# Designing a minibinder for a nuclear transport factor 2 family protein

Target, from Sandaracinus amylolyticus: MADSSNRWSAAGGISIGMHTNDPRRALVTEAFARAAEGDFERFFAMMSDDCRWTISGTSRFSRSFATKPVILEQLIAPLRSRIEGAMRIAASRVIADGELVVVEARGDNVTKKGARYDNQYCFVMRFEGERVAEITEYVDTALVDRVFG

Starting binder: DSDSDSGSDSDKEWNKAWKEFKKVLKEMRKQKKKIKANGGDPAKNPKSIRKLAVLFILYAELASFLIS

Co-folded model of the target and the binder:
């Protein structure tokens, strides 16, 4: 699936309004390359100050967080505090379409209590200009509750 | 890698930064409320604006540390 995963049509993934060179795709790809090594600085920097981050589903962490400082205080930092060392999330696919960038990703983490936490993610990131204004996160909520419940 | 080793120094430093980050956010909200209560004009609230400028620098440094 590697070659065909980004080109589902006979046209090889090239169509009106779809570009593999989209600068937003490149920005998000670089941010996740850094996040795979535990460096979330570029990820955080591309979020707007009024960004809203929603974790979909019914897990203990599933709700909306706004703004960027609140997201760090109430979502990112609490999760990071439960992970041994830096939190690592690696993208496997990044798809840009208009204002949206969609990321499929997998975590590579161990909690401070010794449990593996290798969730699978789909992030739908909506840009307003050069900044991400909205992130919707789809995740294995059963794993969240089993590891953190 | 072990909880005792990592938890001794680096976790204490990280948790200290997190506590400070929460205090900085609280103070930023307080200063923004003061500006709003005094007509919302930044030019009429120079003390709160100066405090917010310092707090923003602290916020940025703490945020960078917390996510690294």
């Amino acid at each position: 699936m590697a070659d065909s995963s980004n080109r589902w049509s006979a046209a090889g993934g090239i169509s009106i309004g779809m570009h593999t060179n989209d600068p937003r795709r490149a920005l998000v790809t670089e941010a996740f390359a850094r996040a795979a090594e535990g460096d979330f600085e570029r990820f955080f920097a591309m979020m707007s100050d009024d960004c809203r981050w929603t974790i979909s589903g019914t897990s203990r962490f599933s709700r909306s967080f706004a703004t960027k400082p609140v997201i760090l205080e109430q979502l990112i930092a609490p999760l990071r505090s439960r992970i041994e060392g830096a939190m690592r999330i690696a993208a496997s696919r990044v798809i840009a379409d208009g204002e949206l960038v969609v990321v499929e990703a997998r975590g590579d983490n161990v909690t401070k209590k010794g449990a593996r936490y290798d969730n699978q993610y789909c992030f739908v990131m909506r840009f307003e200009g050069e900044r991400v204004a909205e992130i919707t996160e789809y995740v294995d909520t059963a794993l969240v509750d089993r590891v953190f419940g | 890698d072990s909880d005792s080793d990592s938890g001794s120094d680096s976790d204490k430093e990280w948790n200290k930064a997190w506590k400070e980050f929460k205090k900085v956010l609280k103070e930023m909200r307080k200063q923004k409320k003061k500006i709003k209560a005094n007509g919302g004009d930044p030019a009429k609230n120079p003390k709160s604006i100066r405090k917010l400028a310092v707090l923003f620098i602290l916020y940025a440094e703490l945020a960078s540390f917390l996510i690294s």

All structures and binding effects here are computational predictions, not experimental measurements.

## R29->E

Does the binder swap R29->E do anything to predicted binding?

Result: Not really, it is about neutral. R29, in the binder's second helix, only grazes target E73, and E29 makes no lasting contact, so the charge reversal seems to disturb little. The starting design remains the reference, meaning the best design so far.

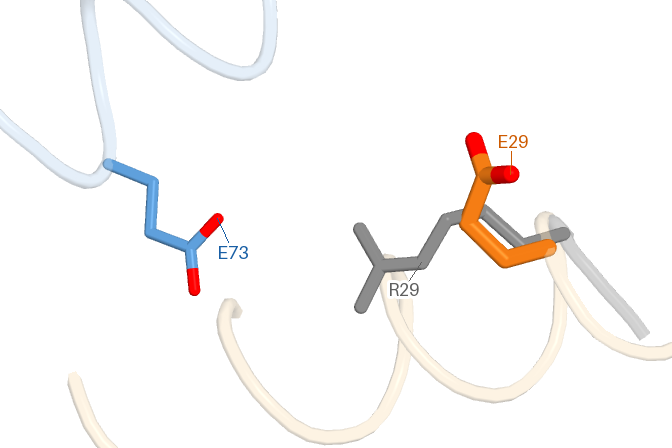
R29->E near target E73, with the old side chain gray, the new one orange and target residues blue. In every panel, a dashed line is a polar contact in that particular model; the text follows the consensus of the predictions, so the two can differ.

## L25->F

How should the L25->F variant rank against the reference in predicted binding?

Result: Below it. L25, also in the second helix, rests against target P69 and E73. With F25 the binder has no reliable placement, perhaps because a rigid ring is too bulky here. L25 stays.

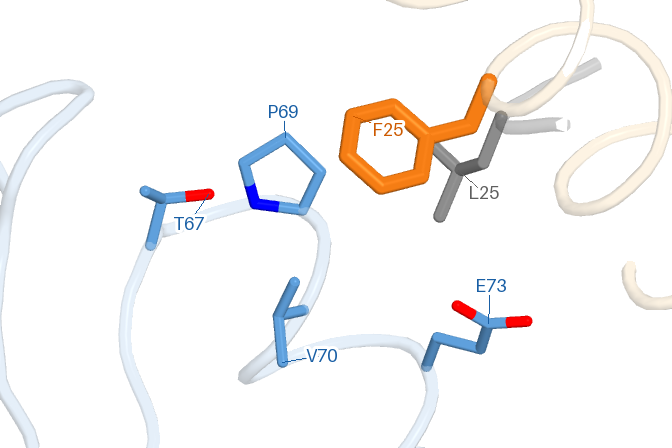
L25->F with target T67, P69, V70 and E73.

## I67->V

Is the I67->V variant predicted to bind worse than the reference?

Result: No, it is far better. At the end of the binder's third helix, I67 lies against target F40, E41, F44 and L72 and forms a backbone-to-backbone hydrogen bond with F40. V67 keeps all this and adds a similar bond with E41. Valine is also branched and nonpolar but one carbon smaller, which may let the helix end seat more snugly. This variant becomes the reference.

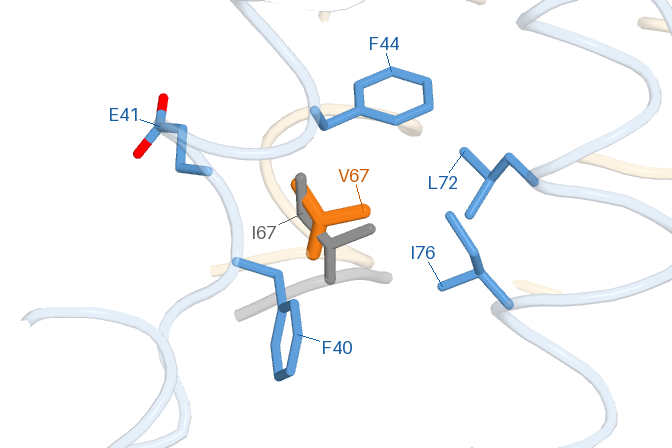
I67->V among target F40, E41, F44, L72 and I76.

## W14->D

Does W14->D change predicted binding at all?

Result: Yes, it weakens it greatly. The broad ring of W14, in the second helix, covers target A77, R80 and S81. With the small, charged D14, no dependable complex emerges, suggesting that a possible attraction to R80 cannot replace that packing. W14 is retained.

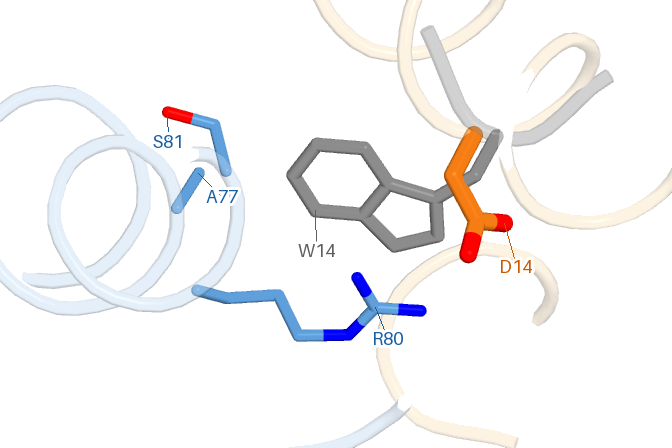
W14->D, overlaid on the earlier design's pose, with target A77, R80 and S81.

## Y59->V

Where does the Y59->V variant stand against the reference in predicted binding?

Result: Below it. Y59 reaches from the third helix to target P69, while V59 has no persistent contact. Aromatic rings pack well against proline, and valine is probably too short to do so from here. The swap is dropped.

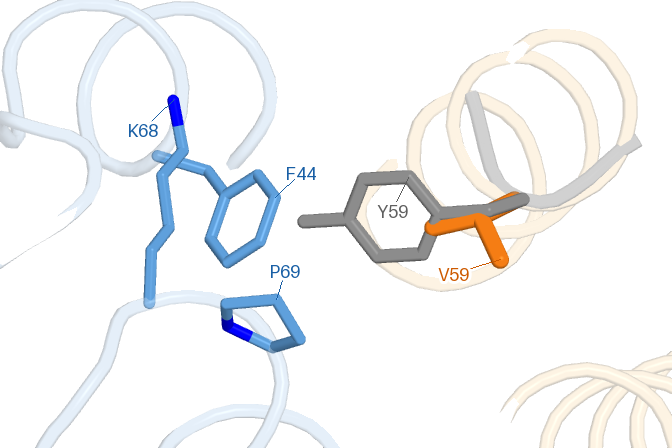
Y59->V near target F44, K68 and P69.

## D11->K

Is the D11->K variant expected to be a poorer binder than the reference?

Result: Yes, it is worse. D11, early in the second helix, sits near the like-charged target E84. K11 removes that pairing but brushes target K112, so it may trade one repulsion for another. Elsewhere, binder K22 gains packing on target E73 and binder S68 a backbone hydrogen bond to target R80, while binder V67 loses its bond to E41. D11 stays.

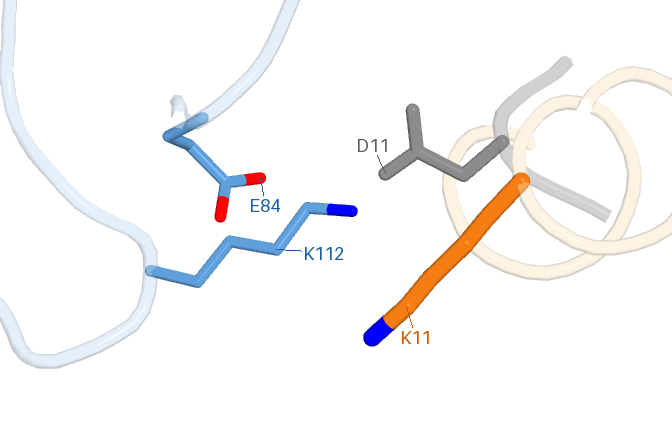
D11->K with target E84 and K112.

## F21->I

Does F21->I have any effect on predicted binding?

Result: Not really, it is neutral. F21, midway along the second helix, presses on target L72 and E73. I21 only skims L72, and binder V67 loses its contact there too. The ring appears dispensable, though the contacts do not explain why thinner packing costs so little. The reference is unchanged.

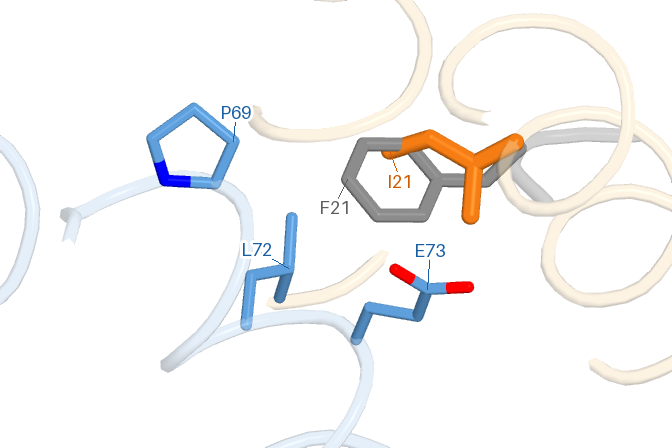
F21->I beside target P69, L72 and E73.

## F21->L

How should the F21->L variant rank against the reference in modelled binding?

Result: Above it. L21 preserves the ring's packing on target L72 and E73, although binder V67 again lets go of L72. Leucine branches farther from the backbone than isoleucine, so it may keep phenylalanine's reach with less bulk. This is the new reference.

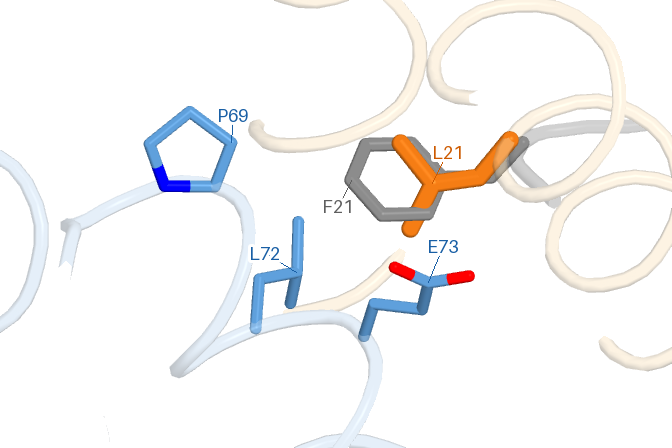
F21->L beside target P69, L72 and E73.

## G7->L + W18->F + K23->V + L25->V

Is the G7->L + W18->F + K23->V + L25->V variant predicted to bind worse than the reference?

Result: No, it is better. In the second helix, F18 keeps the tryptophan's contacts with target A77 and P78 and exchanges S81 for E73. V25 holds target P69 and E73 and adds V70, while binder R29 loses a salt bridge to E73. Binder positions 7, in a loop, and 23 make no stable contact before or after. Smaller nonpolar groups at 18 and 25 may fit this target helix better, but no single swap can be credited. All four are carried forward.

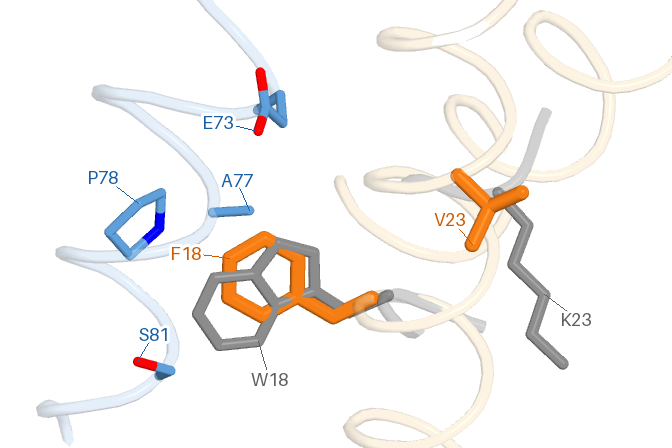
W18->F and K23->V, with target E73, A77, P78 and S81.

## D11->E + L21->Y + K22->F + F56->V

Does D11->E + L21->Y + K22->F + F56->V do anything to predicted binding?

Result: Yes, it weakens it sharply. In the reference, D11 now forms a salt bridge with target K112, L21 meets target L72 and E73, K22 leans on E73, and F56, in the third helix, grazes target D49. The variant has no trustworthy pose. Adjacent rings at 21 and 22 might crowd E73, but the cause is unresolved. None of the swaps is kept.

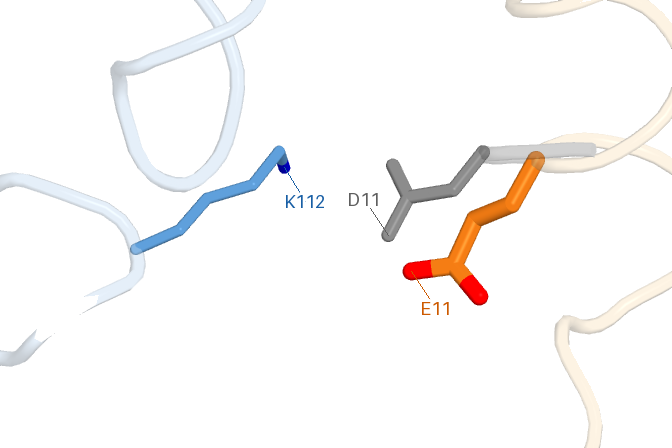
D11->E, overlaid on the earlier design's pose, near target K112.

## L21->Y + M28->L + F56->H + S64->H

Where does L21->Y + M28->L + F56->H + S64->H rank against the reference in predicted binding?

Result: Below it. Y21 retains target L72 and E73 and adds a hydrogen bond to the P69 backbone. H64, in the third helix, keeps serine's hydrogen bond to target E41 and also packs against it, and binder V67 regains L72. However, L28 gives up methionine's contact with P69, H56 leaves target D49, and binder V25 loses target V70. The lost packing may outweigh the gains. The reference holds.

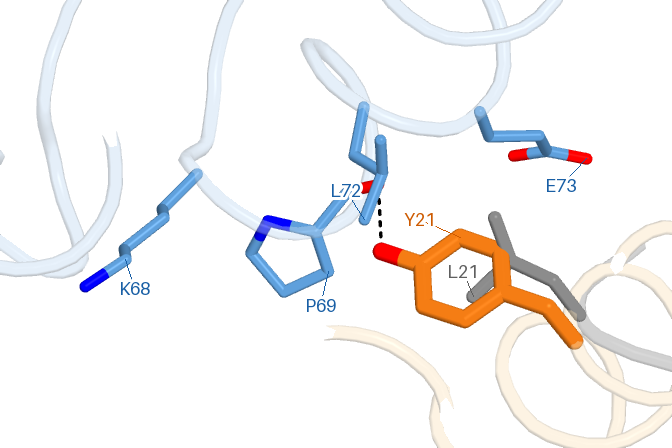
L21->Y with target K68, P69, L72 and E73.

## F65->I

Is the F65->I variant computed to bind worse than the reference?

Result: No, it is about equivalent. Neither side chain at this third-helix position engages the target consistently. Binder Y59 and L66 pick up target L72 while binder D11 loses its salt bridge to K112, shifts that may be minor or may cancel. F65 stays.

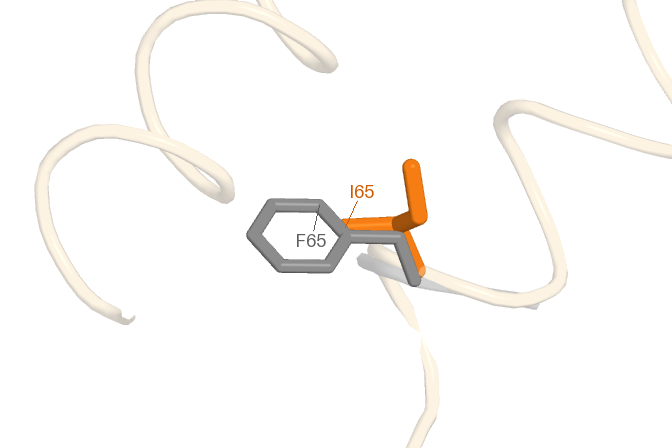
F65->I, with no target residue close enough to be drawn.

## F18->L + K22->R + Y59->R + L66->M

Does F18->L + K22->R + Y59->R + L66->M alter predicted binding?

Result: Yes, it weakens it greatly. In the reference, F18 lies across target E73, A77 and P78, K22 touches E73, Y59 spans target F44 and P69, and L66 lightly meets target L72. The variant cannot be placed with confidence. Removing rings from both helices is a plausible cause, though the swaps are not separated here. All are discarded.

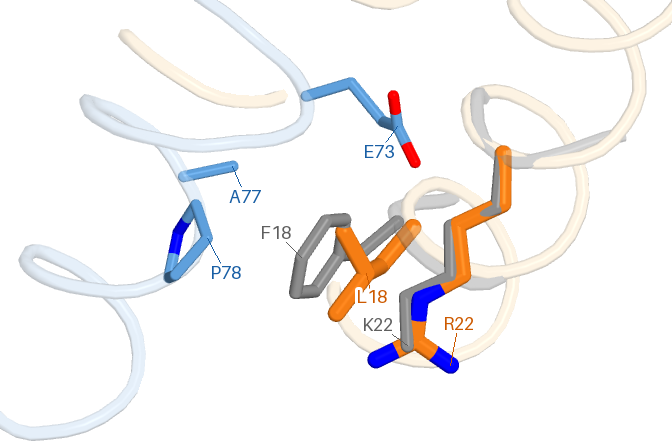
F18->L and K22->R, overlaid on the earlier design's pose, with target E73, A77 and P78.

## V25->L + K32->Q + F56->L + V67->A

How should V25->L + K32->Q + F56->L + V67->A rank against the reference in expected binding?

Result: Far below it. A67 hydrogen-bonds to the backbones of target F40 and E41, yet packs only against F44. L25 loses target V70, and Q32 and L56 lose faint contacts with target T67 and D49. Binder R29 recovers its salt bridge to E73, but binder D11 parts from K112 and binder Y59 from F44. Alanine may underfill its site, with backbone bonds unable to compensate, although the other swaps could contribute. The reference stands.

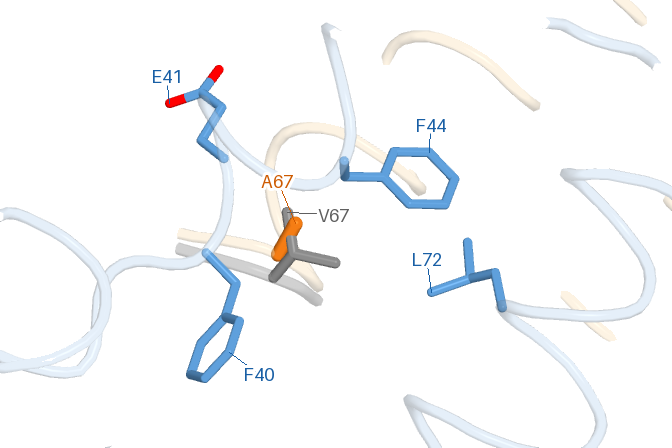
V67->A among target F40, E41, F44 and L72.

## E13->K

Is the E13->K variant predicted to be a weaker binder than the reference?

Result: No, it is equivalent. Although next to binder W14, position 13 has no lasting target contact with either charge, which probably explains the tolerance. E13 remains.

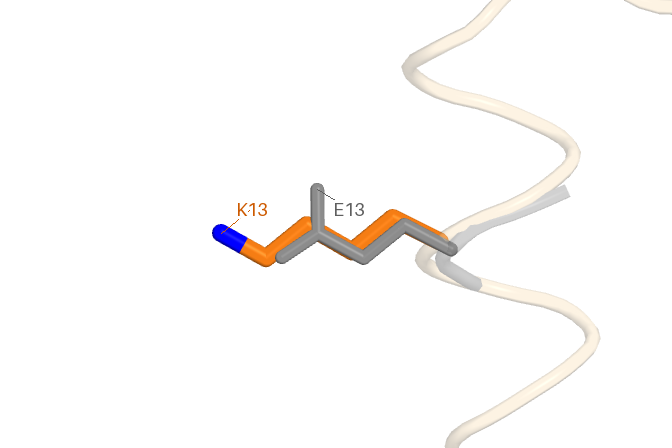
E13->K, with no target residue near enough to show.

## Y59->K

Does Y59->K do anything to modelled binding?

Result: Yes, it weakens it severely. Y59 lies against the nonpolar target residues F44 and P69, and with K59 no convincing pose is found. Lysine has length but offers a charged tip and no flat face. Together with Y59->V, this suggests the site favors a ring. Y59 is kept.

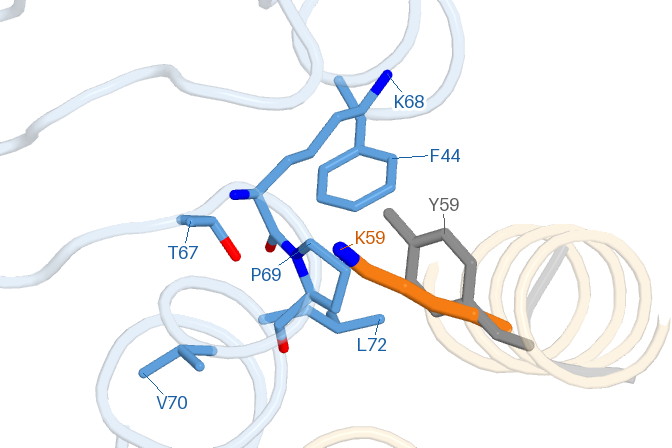
Y59->K, overlaid on the earlier design's pose, with target F44, T67, K68, P69, V70 and L72.

## V25->L + L58->K + S64->N + V67->F

Where does V25->L + L58->K + S64->N + V67->F stand against the reference in predicted binding?

Result: Far below it. F67 makes backbone hydrogen bonds with target F40 and E41 but no longer packs on them, lying instead against F44, L72 and I76. N64 loses serine's hydrogen bond to E41, L25 again misses target V70, and binder position 58 stays clear of the target. Binder R29 regains its salt bridge to E73. The ring may be too large for valine's niche, though its effect is not isolated. Nothing is carried forward.

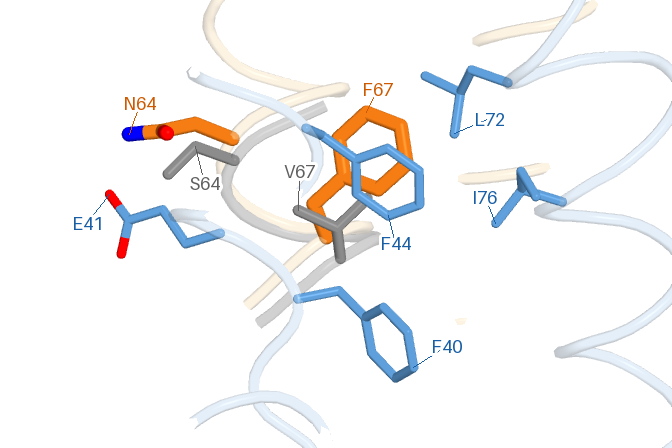
V67->F and S64->N with target F40, E41, F44, L72 and I76.

## D11->S + K32->L + A63->T + V67->F

Is D11->S + K32->L + A63->T + V67->F expected to bind worse than the reference?

Result: Yes, far worse. In the reference, D11 pairs with target K112, K32 brushes target T67, and A63 and V67 both sit against target F44. The variant has no reliable placement. Enlarging both 63 and 67 may crowd F44, and serine cannot form the salt bridge, but the causes cannot be untangled. The swaps are set aside.

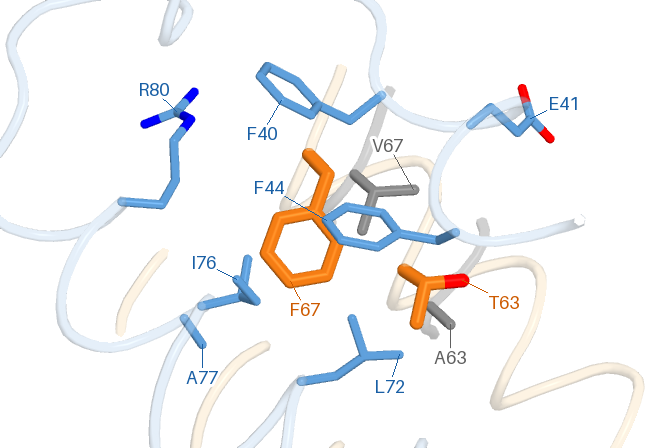
V67->F and A63->T with target F40, E41, F44, L72, I76, A77 and R80.

## S64->K

Does S64->K make any difference to predicted binding?

Result: Not really, it is neutral. S64 hydrogen-bonds to target E41, whereas K64 lies against it without a salt bridge, despite their opposite charges. The serine's bond thus seems replaceable. S64 stays.

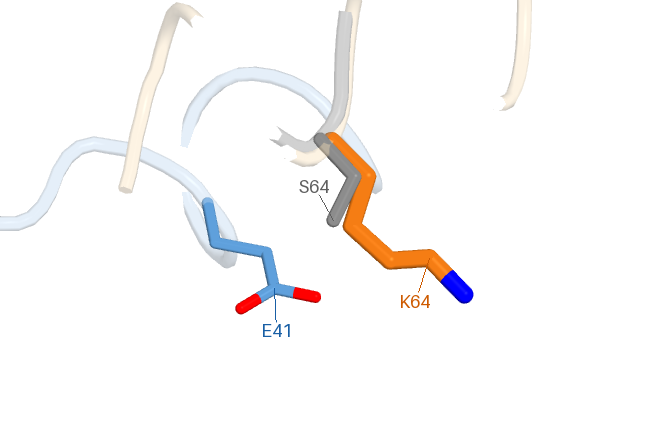
S64->K beside target E41.

## The final design and what the target favors

The best design combines G7->L + W18->F + F21->L + K23->V + L25->V + I67->V. It is predicted to bind far better than the starting design, with a confidently modelled interface.

Final binder: DSDSDSLSDSDKEWNKAFKELKVVVKEMRKQKKKIKANGGDPAKNPKSIRKLAVLFILYAELASFLVS

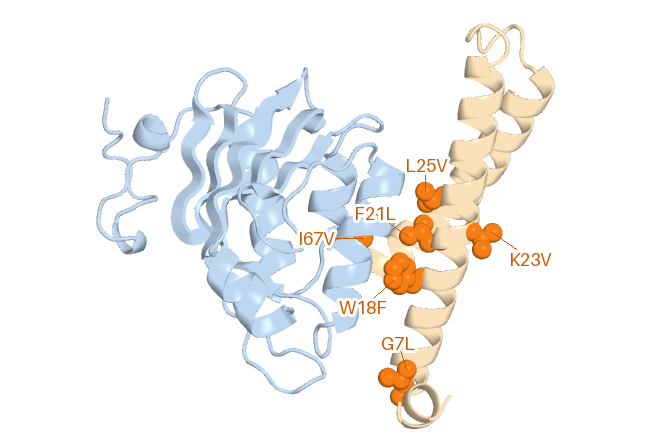
The final complex, with the target pale blue, the binder pale orange and side chains that differ from the start as orange spheres.

The predictions favor well-sized nonpolar side chains on two binder helices. The second helix follows the target from P69 to S81, with W14 over A77, R80 and S81, F18 over E73, A77 and P78, and L21 against L72 and E73. V25 and M28 meet P69, and K22 rests on E73. Leucine at 21 is favored on its own, whereas F18 and V25 are supported only as part of a combined change.

On the third helix, the predictions favor the Y59 ring against target F44 and P69, and valine at 67, which packs on F40, E41 and F44 while bonding to the F40 backbone. The small A63 also sits against F44. At the interface's edge, D11 near target K112 is preferred to lysine. Binder positions 13, 29, 64 and 65 tolerate the swaps tried.

The predictions argue against replacing the rings at 14 and 59 with small or charged groups, and against a bulky ring at 25. Alanine and phenylalanine at 67 also look unfavorable, though both appear only alongside other swaps. Across these variants, side-chain fit seems a better guide to predicted binding than an added hydrogen bond or salt bridge.